The target is an acetyltransferase from Chloroflexota, or possibly one domain of it, and the binder is a helical minibinder of 81 residues.

Target sequence: MRKIYIVYLNYKYKFLEVGESFRWGKNWRVRKGVLSIGHFAFIGPDAHIIYPTVIGDLTMLAPGVHIIGDDHDFSQIGEPIRVAKPEVNSKSLVTVIESEVWIGQRATIKHGVTVGRGSIVATGSMVTKDVPRYSIVAGNPAKIYKMRFSPDQIQLHEKELYG

Starting binder: MTEEEREKATIEQAEEQLEEYVTLLKQAKSEERQDRLVGFMDQLFEIYENNTDNPEAFEEKSAGTLEKVEALKREIEAANQ

Predicted complex (target, then binder):
Amino acid sequence: MRKIYIVYLNYKYKFLEVGESFRWGKNWRVRKGVLSIGHFAFIGPDAHIIYPTVIGDLTMLAPGVHIIGDDHDFSQIGEPIRVAKPEVNSKSLVTVIESEVWIGQRATIKHGVTVGRGSIVATGSMVTKDVPRYSIVAGNPAKIYKMRFSPDQIQLHEKELYG
Amino acid sequence: MTEEEREKATIEQAEEQLEEYVTLLKQAKSEERQDRLVGFMDQLFEIYENNTDNPEAFEEKSAGTLEKVEALKREIEAANQ
């Protein structure tokens, strides 16, 4: 059942990559042809992913995670927000959520951001900039609250997981 | 039949039907037809989930969608001739 159901999901969402043993939730709003999914990943219900996104191995997206677009330019005098164009950004158009990341419930990620390996994004956070590896970020906008591990603990953790 | 045996038979039947639809998806060479079939499968999954303990309700509510699947199946078969 699970293997056959994944074939159906692949026709539905046209995944760019699909890893082994990923788990999924219901009621996704995911655009066809944008999502790459690593091995043993979990993407919870109510996901909203309409921009190119790579989900790394062992990464968990809790329910309601959204990848959102660029801000409209609000600084031009005499230009209404509805017609203002997004600022030009030469940064990557791909959102990268690296391996062993935990994205908390209803967190929002600006597209093009990289969320570093082993990091944690707290519930309800608004991530507008890259998240360093093994950091815990929170808030709107999200800021580093603390590191998940000490440097020595990171080294041990990496050796245990990645060799 | 025991309750356990009845459940196993129902699961096997659902697996066979899902396998049939996936086969039909692979036979549909057109993205437009694949998208239509996926849409009908979405509807059938929703109806099934809402009526898991009531096969008469499932049969009644799914009849229209199943008819559309049969029409699409004929369309796919004709296009592959």

The target site combines a largely hydrophobic helical face (Ile4, Tyr5, Val7, Tyr8, Tyr11, Lys12) with the loop residues Met1, Lys14, Lys26 and Lys32. All structures and binding effects here are computed predictions, not experimental findings. Every substitution is made in the parent sequence, meaning the best binder so far, and judged against it.

Q: Is a design with glutamate 19 to proline, leucine 25 to isoleucine and phenylalanine 45 to isoleucine worth synthesizing for tighter binding?

A: No, it is predicted to bind far worse. In the parent, these positions touch target Ile4, Tyr11 and the Tyr5/Tyr8 pair, respectively. The variant cannot be placed reliably. Proline may disrupt the first helix, though its effect is not isolated.

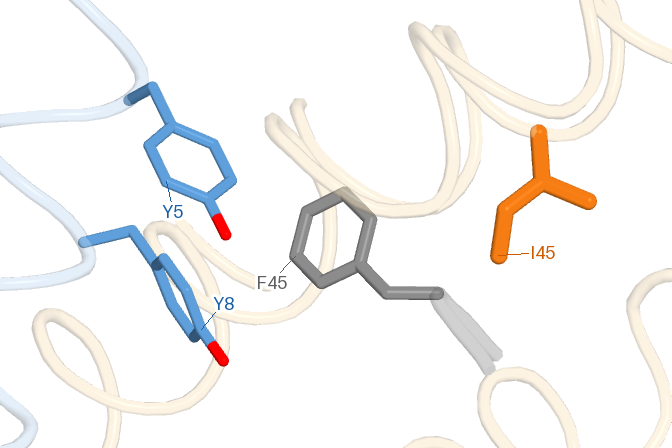
Phenylalanine 45 to isoleucine, overlaid on the parent pose, with the old side chain gray, the new one orange, and target Tyr5 and Tyr8 blue. Throughout, dashed lines are the polar contacts of just the one model drawn; some don't hold up in repeat predictions, and the text doesn't count them.

Q: What is the impact on binding strength of glutamate 15 to threonine, leucine 18 to valine and aspartate 42 to methionine?

A: Predicted strength falls sharply, leaving no dependable pose. Methionine cannot reproduce Asp42's salt bridge to target Lys12 and is a poor hydrogen-bond partner for Tyr8. The shorter residues at 15 and 18 may also fall short of target Met1, Ile4 and Tyr5.

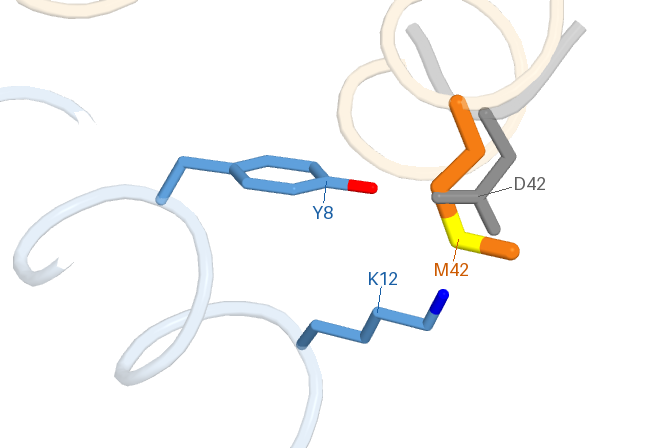
Aspartate 42 to methionine, overlaid on the parent pose beside target Tyr8 and Lys12.

Q: Do glutamate 15 to isoleucine, valine 22 to glutamine and valine 38 to tyrosine leave affinity intact?

A: No, modelled affinity drops steeply and the placement becomes uncertain. Parent Glu15 touches target Met1, Val22 meets target Ile4 and Val7, and Val38 meets target Tyr11 and Lys12. Glutamine may be too polar for its patch, and tyrosine too bulky.

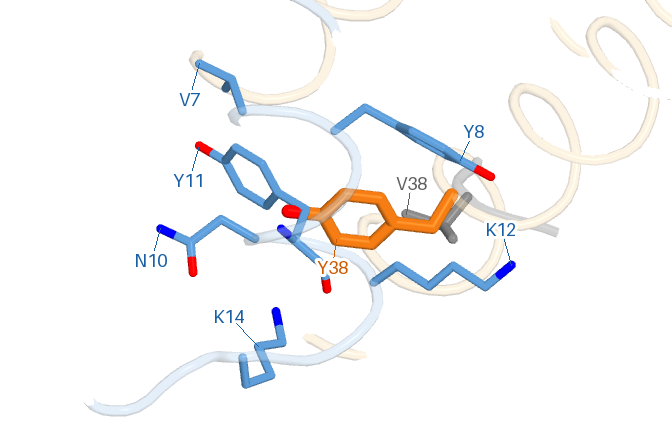
Valine 38 to tyrosine, overlaid on the parent pose near target Tyr8, Tyr11 and Lys12.

Q: Is the interaction likely to be reinforced by aspartate 35 to glutamate?

A: No, it is predicted to weaken. Asp35 forms a salt bridge with target Lys32, whereas the variant has no trustworthy pose. Since the charge is unchanged, side-chain length probably matters here.

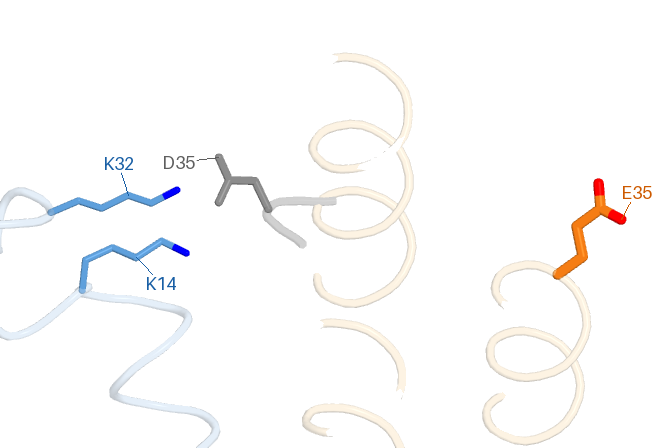
Aspartate 35 to glutamate, overlaid on the parent pose beside target Lys14 and Lys32.

Q: Would glutamate 15 to leucine, glutamine 34 to methionine and methionine 41 to tryptophan be worth making for tighter binding?

A: No, far worse binding is expected. The original residues rest against target Met1, Tyr11 and Tyr8, respectively, and the new contacts cannot be assigned. Tryptophan may crowd a space that flexible methionine fits, but any of the three could be responsible.

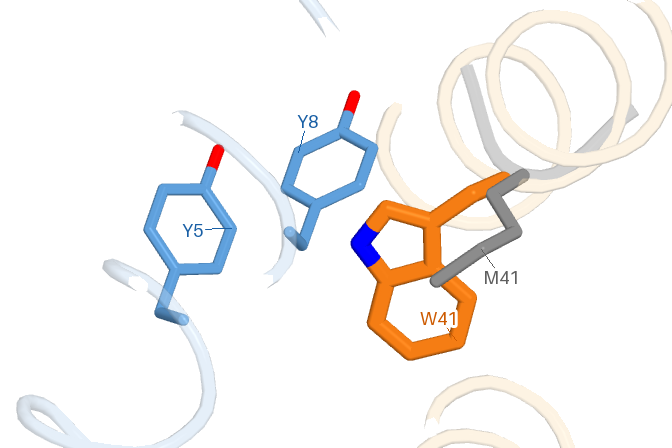
Methionine 41 to tryptophan, overlaid on the parent pose beside target Tyr5 and Tyr8.

Q: How does glutamate 31 to glutamine affect binding strength?

A: Computed strength decreases greatly, with no clear binding position. Glu31 lies against target Lys14 in the parent. Glutamine is similar in size but neutral, which suggests that negative charge helps near this lysine-rich edge.

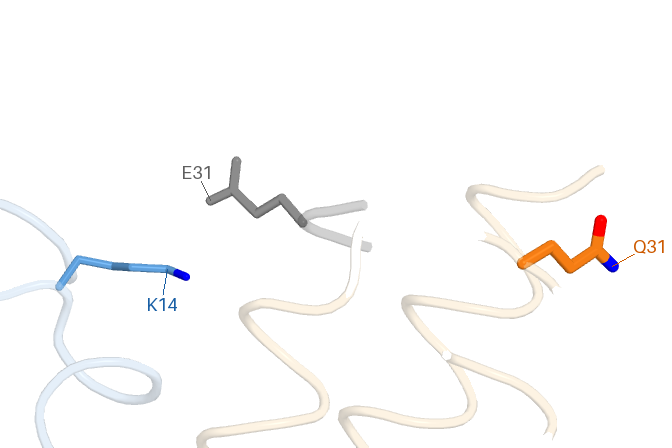
Glutamate 31 to glutamine, overlaid on the parent pose beside target Lys14.

Q: Does affinity stay the same with isoleucine 11 to lysine, glutamine 34 to glutamate and phenylalanine 45 to valine?

A: No, predicted affinity rises greatly, and this design becomes the parent sequence. Binder Lys11 reaches target Met1, where isoleucine had no steady contact. Glu34 still touches target Tyr11 and adds a salt bridge to Lys14, while binder Glu31 leaves that lysine to pair with target Lys32. The smaller Val45 retains target Tyr5 and Tyr8. Better charge pairing is a plausible cause, though the three substitutions are not separated.

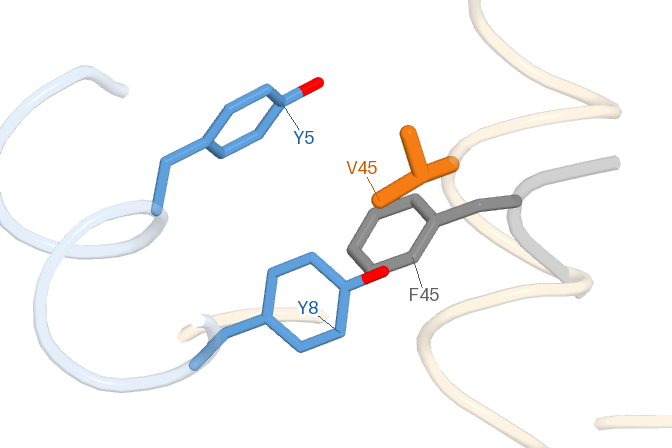
Phenylalanine 45 to valine beside target Tyr5 and Tyr8.

Q: Are glutamate 34 to glutamine, aspartate 42 to glutamate and glutamate 49 to aspartate likely to reinforce the interaction?

A: No, the modelled interaction is badly undermined. Position 34 trades its salt bridge with target Lys14 for a hydrogen bond, and binder Leu18 loses target Tyr5. The acids at 42 and 49 keep their bridges to target Lys12 and Lys26, so the lost charge is a suspect, alongside altered reach.

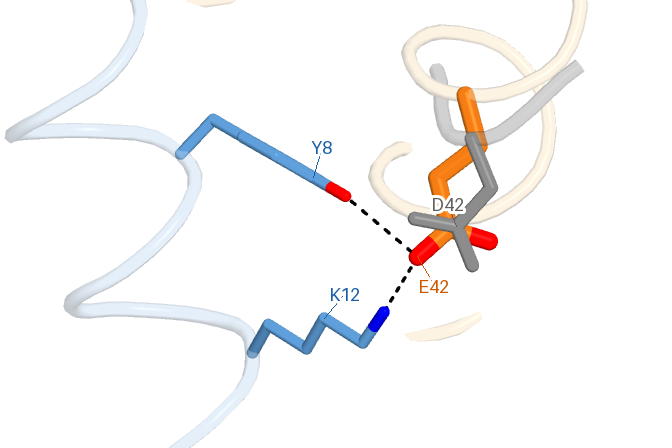
Aspartate 42 to glutamate beside target Tyr8 and Lys12.

Q: Is the valine 69 to alanine design worth synthesizing for tighter binding?

A: Yes, it is predicted to bind far better, and Ala69 joins the parent sequence. Neither residue at this third-helix position steadily touches the target. Elsewhere, binder Glu49 gains a hydrogen bond to target Tyr5, while binder Leu18 loses contact with that ring. Small, helix-favoring alanine may let the helices settle differently, but the contacts alone do not explain so large a gain.

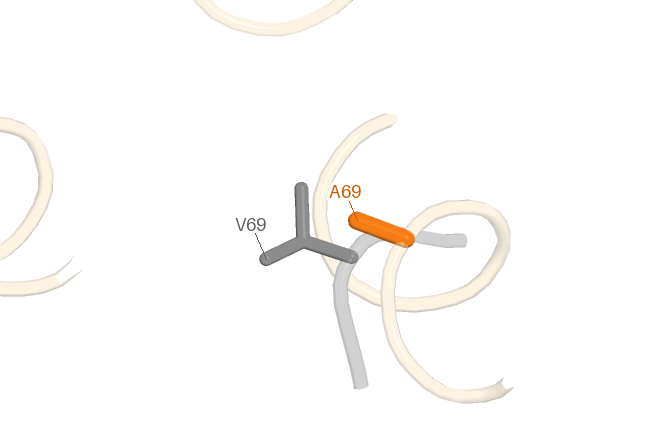
Valine 69 to alanine, with no target residue close enough to draw.

Q: What happens to binding strength with leucine 18 to phenylalanine, valine 22 to glutamate and leucine 25 to valine?

A: It is predicted to fall substantially. Phe18 adds contact with target Tyr5 and Val25 keeps target Tyr11, but Glu22 loses target Ile4, retaining only Val7. Binder Glu31 also loses its bridge to target Lys32. Placing a charge against a hydrophobic patch may outweigh the extra aromatic contact.

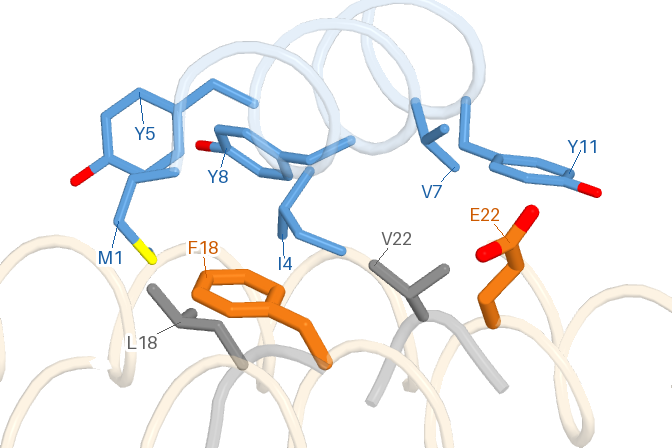
Leucine 18 to phenylalanine and valine 22 to glutamate near target Met1, Ile4, Tyr5 and Val7.

Q: Does glutamate 34 to arginine leave affinity intact?

A: No, computed affinity drops. Arginine still lies against target Tyr11 but cannot pair with Lys14. Binder Glu31 and Asp35 bridge to that lysine instead, while Glu31 releases target Lys32 and binder Leu18 loses target Ile4. The rearrangement apparently fails to make up for an acid at 34.

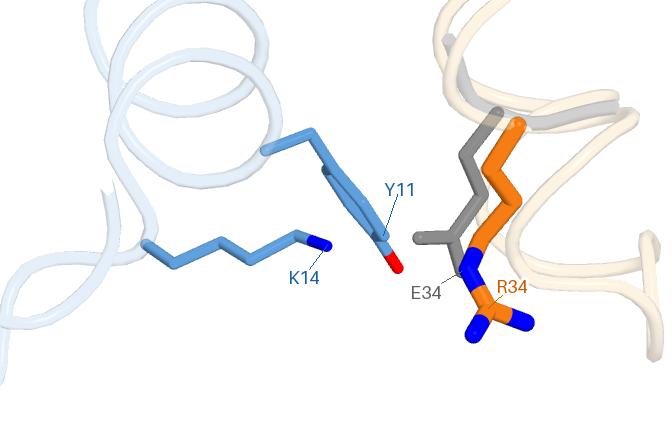
Glutamate 34 to arginine beside target Tyr11 and Lys14.

Q: Is the interaction likely to be strengthened by glutamate 15 to arginine, glutamate 19 to arginine and glutamate 49 to aspartate?

A: No, it is expected to be much weaker. Arg19 keeps target Ile4, but Arg15 loses both that contact and the hydrogen bond to the backbone of target Met1. Asp49 still bridges to target Lys26 but no longer bonds to Tyr5, perhaps for lack of reach. Added positive charge may also suit this basic site poorly.

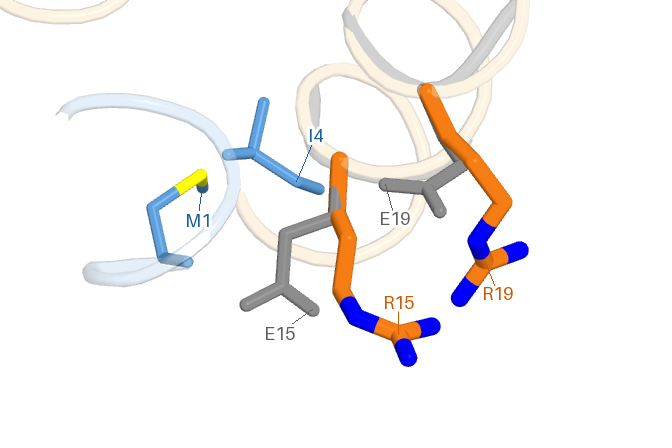
Glutamate 15 to arginine and glutamate 19 to arginine beside target Met1 and Ile4.

Q: For tighter binding, is it worth making lysine 11 to glutamate, glutamate 16 to lysine and valine 45 to phenylalanine?

A: No, predicted binding is far worse and the pose is unreliable. Parent Lys11 touches target Met1, Val45 meets target Tyr5 and Tyr8, and binder Glu16 has no steady target partner. Restoring phenylalanine may crowd the tyrosines, though the two charge reversals could also contribute.

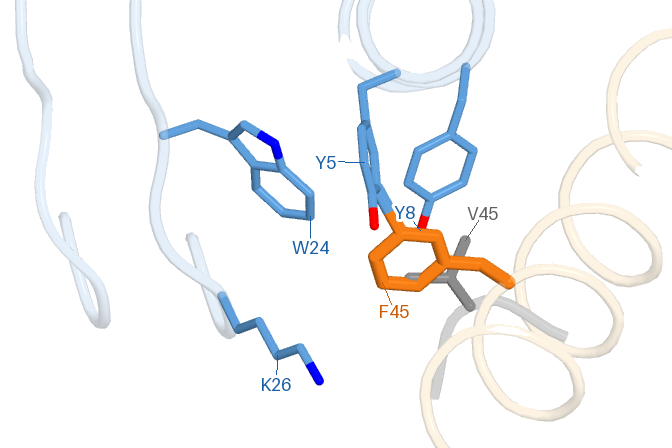
Valine 45 to phenylalanine near target Tyr5, Tyr8, Trp24 and Lys26.

Q: What effect do glutamate 15 to leucine, leucine 25 to lysine and methionine 41 to lysine have on binding strength?

A: Modelled strength decreases sharply, and no convincing complex emerges. Leucine's side chain cannot make Glu15's hydrogen bond to target Met1. The lysines replace hydrophobic partners of target Tyr11 and Tyr8, and may be repelled by the target's own lysines.

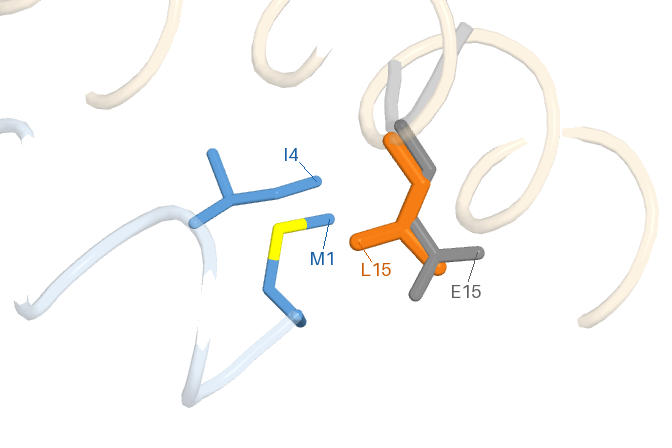
Glutamate 15 to leucine, overlaid on the parent pose beside target Met1 and Ile4.

Q: Is affinity preserved with glutamate 49 to alanine?

A: No, predicted affinity drops greatly, leaving the binder's position unresolved. Alanine can supply neither the hydrogen bond to target Tyr5 nor the salt bridge to Lys26. As the only substitution, it points to Glu49 as an anchor.

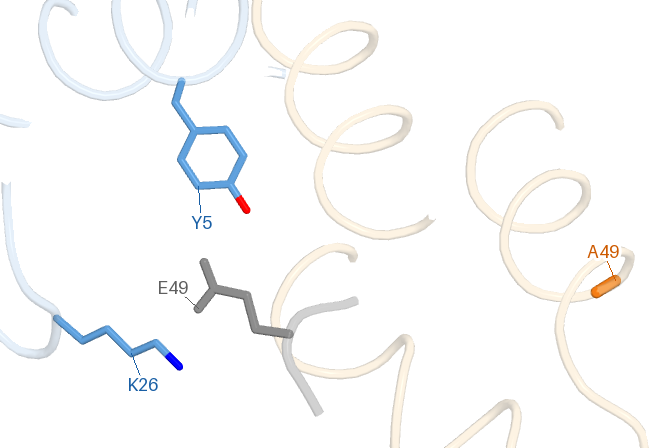
Glutamate 49 to alanine, overlaid on the parent pose beside target Tyr5 and Lys26.

Q: Would glutamate 15 to leucine, glutamate 19 to isoleucine and aspartate 42 to asparagine reinforce the interaction?

A: No, the computed interaction is far weaker, without a settled pose. Isoleucine could plausibly cover target Ile4 as Glu19 does, but the other substitutions remove the groups that bond to target Met1 and pair with Lys12. Losing three acids probably also reduces attraction to the site.

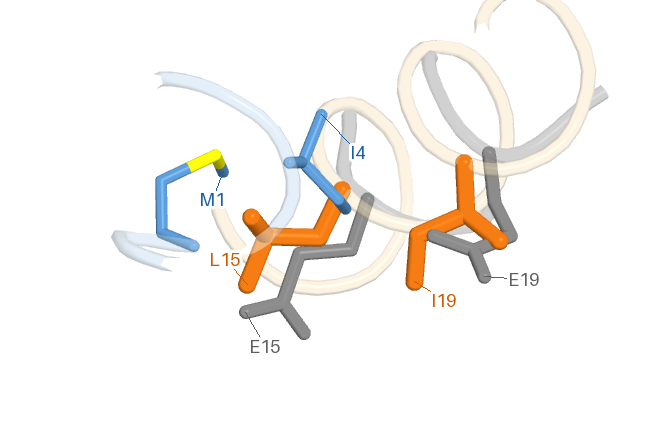
Glutamate 15 to leucine and glutamate 19 to isoleucine, overlaid on the parent pose beside target Met1 and Ile4.

Q: Does a design with leucine 25 to aspartate, glutamate 31 to aspartate and aspartate 35 to glycine merit synthesis for tighter binding?

A: No, it is expected to bind far worse, and its contacts are uncertain. Aspartate seems a poor replacement for leucine against target Tyr11. Of the two acids paired with target Lys32, one is shortened and the other gives way to glycine, which may also loosen the helix.

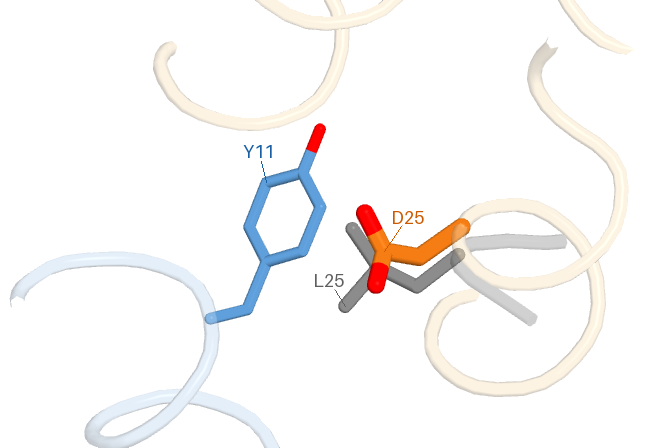
Leucine 25 to aspartate beside target Tyr11.

Q: How does binding strength respond to valine 22 to alanine, glutamate 34 to glutamine and aspartate 42 to glutamate?

A: It is predicted to decrease greatly. Ala22 keeps target Val7 but loses Ile4, and binder Gln34 offers target Lys14 a hydrogen bond in place of a salt bridge. Glu42 stays paired with target Lys12 but loses the hydrogen bond to Tyr8. These losses may add up.

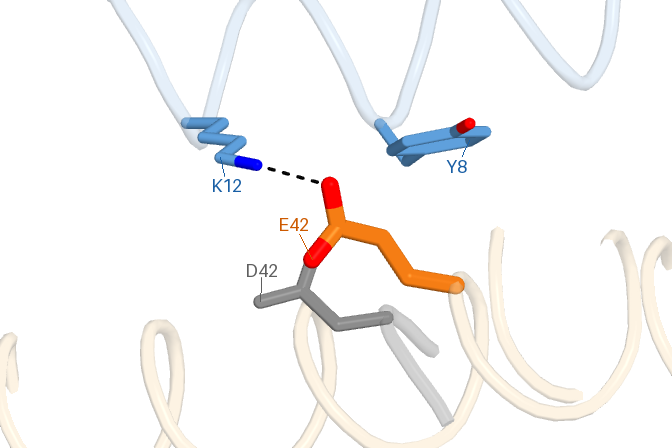
Aspartate 42 to glutamate beside target Tyr8 and Lys12.

The best design overall carries isoleucine 11 to lysine, glutamine 34 to glutamate, phenylalanine 45 to valine and valine 69 to alanine. It has a confidently modelled interface and is predicted to bind far better than the starting binder.

Final binder: MTEEEREKATKEQAEEQLEEYVTLLKQAKSEEREDRLVGFMDQLVEIYENNTDNPEAFEEKSAGTLEKAEALKREIEAANQ

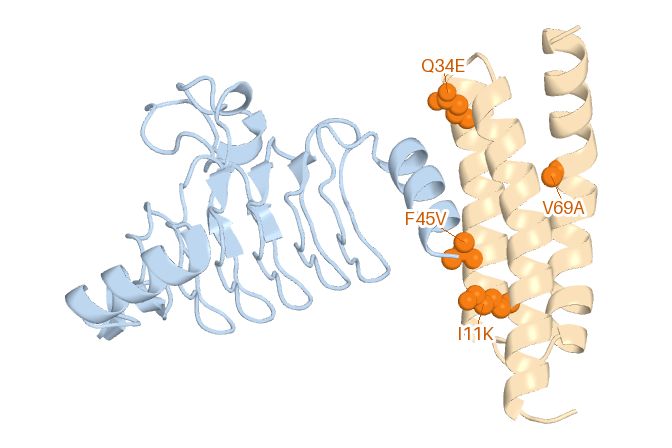
The final complex, with the target pale blue, the binder pale orange and the side chains that differ from the start as orange spheres.

For this target, the predictions favor a hydrophobic strip bordered by acids. Binder Leu18, Val22, Leu25, Val38, Met41 and Val45 cover the target's nonpolar face with moderately sized side chains. Around them, binder Glu31 and Asp35 pair with target Lys32, and binder Glu34, Asp42 and Glu49 pair with target Lys14, Lys12 and Lys26, respectively. Binder Glu15, Asp42 and Glu49 also hydrogen-bond to the target's Met1 backbone, Tyr8 and Tyr5, in that order.

Single substitutions give the clearest support to glutamate at 31, 34 and 49, aspartate at 35, and alanine at 69, away from the interface. The predictions disfavor removing or reversing those charges, and even exchanging one acid for another can be costly. Less directly, because the evidence comes from combined substitutions, they argue against charged or bulky aromatic residues in the strip, and against proline or glycine in the binding helices.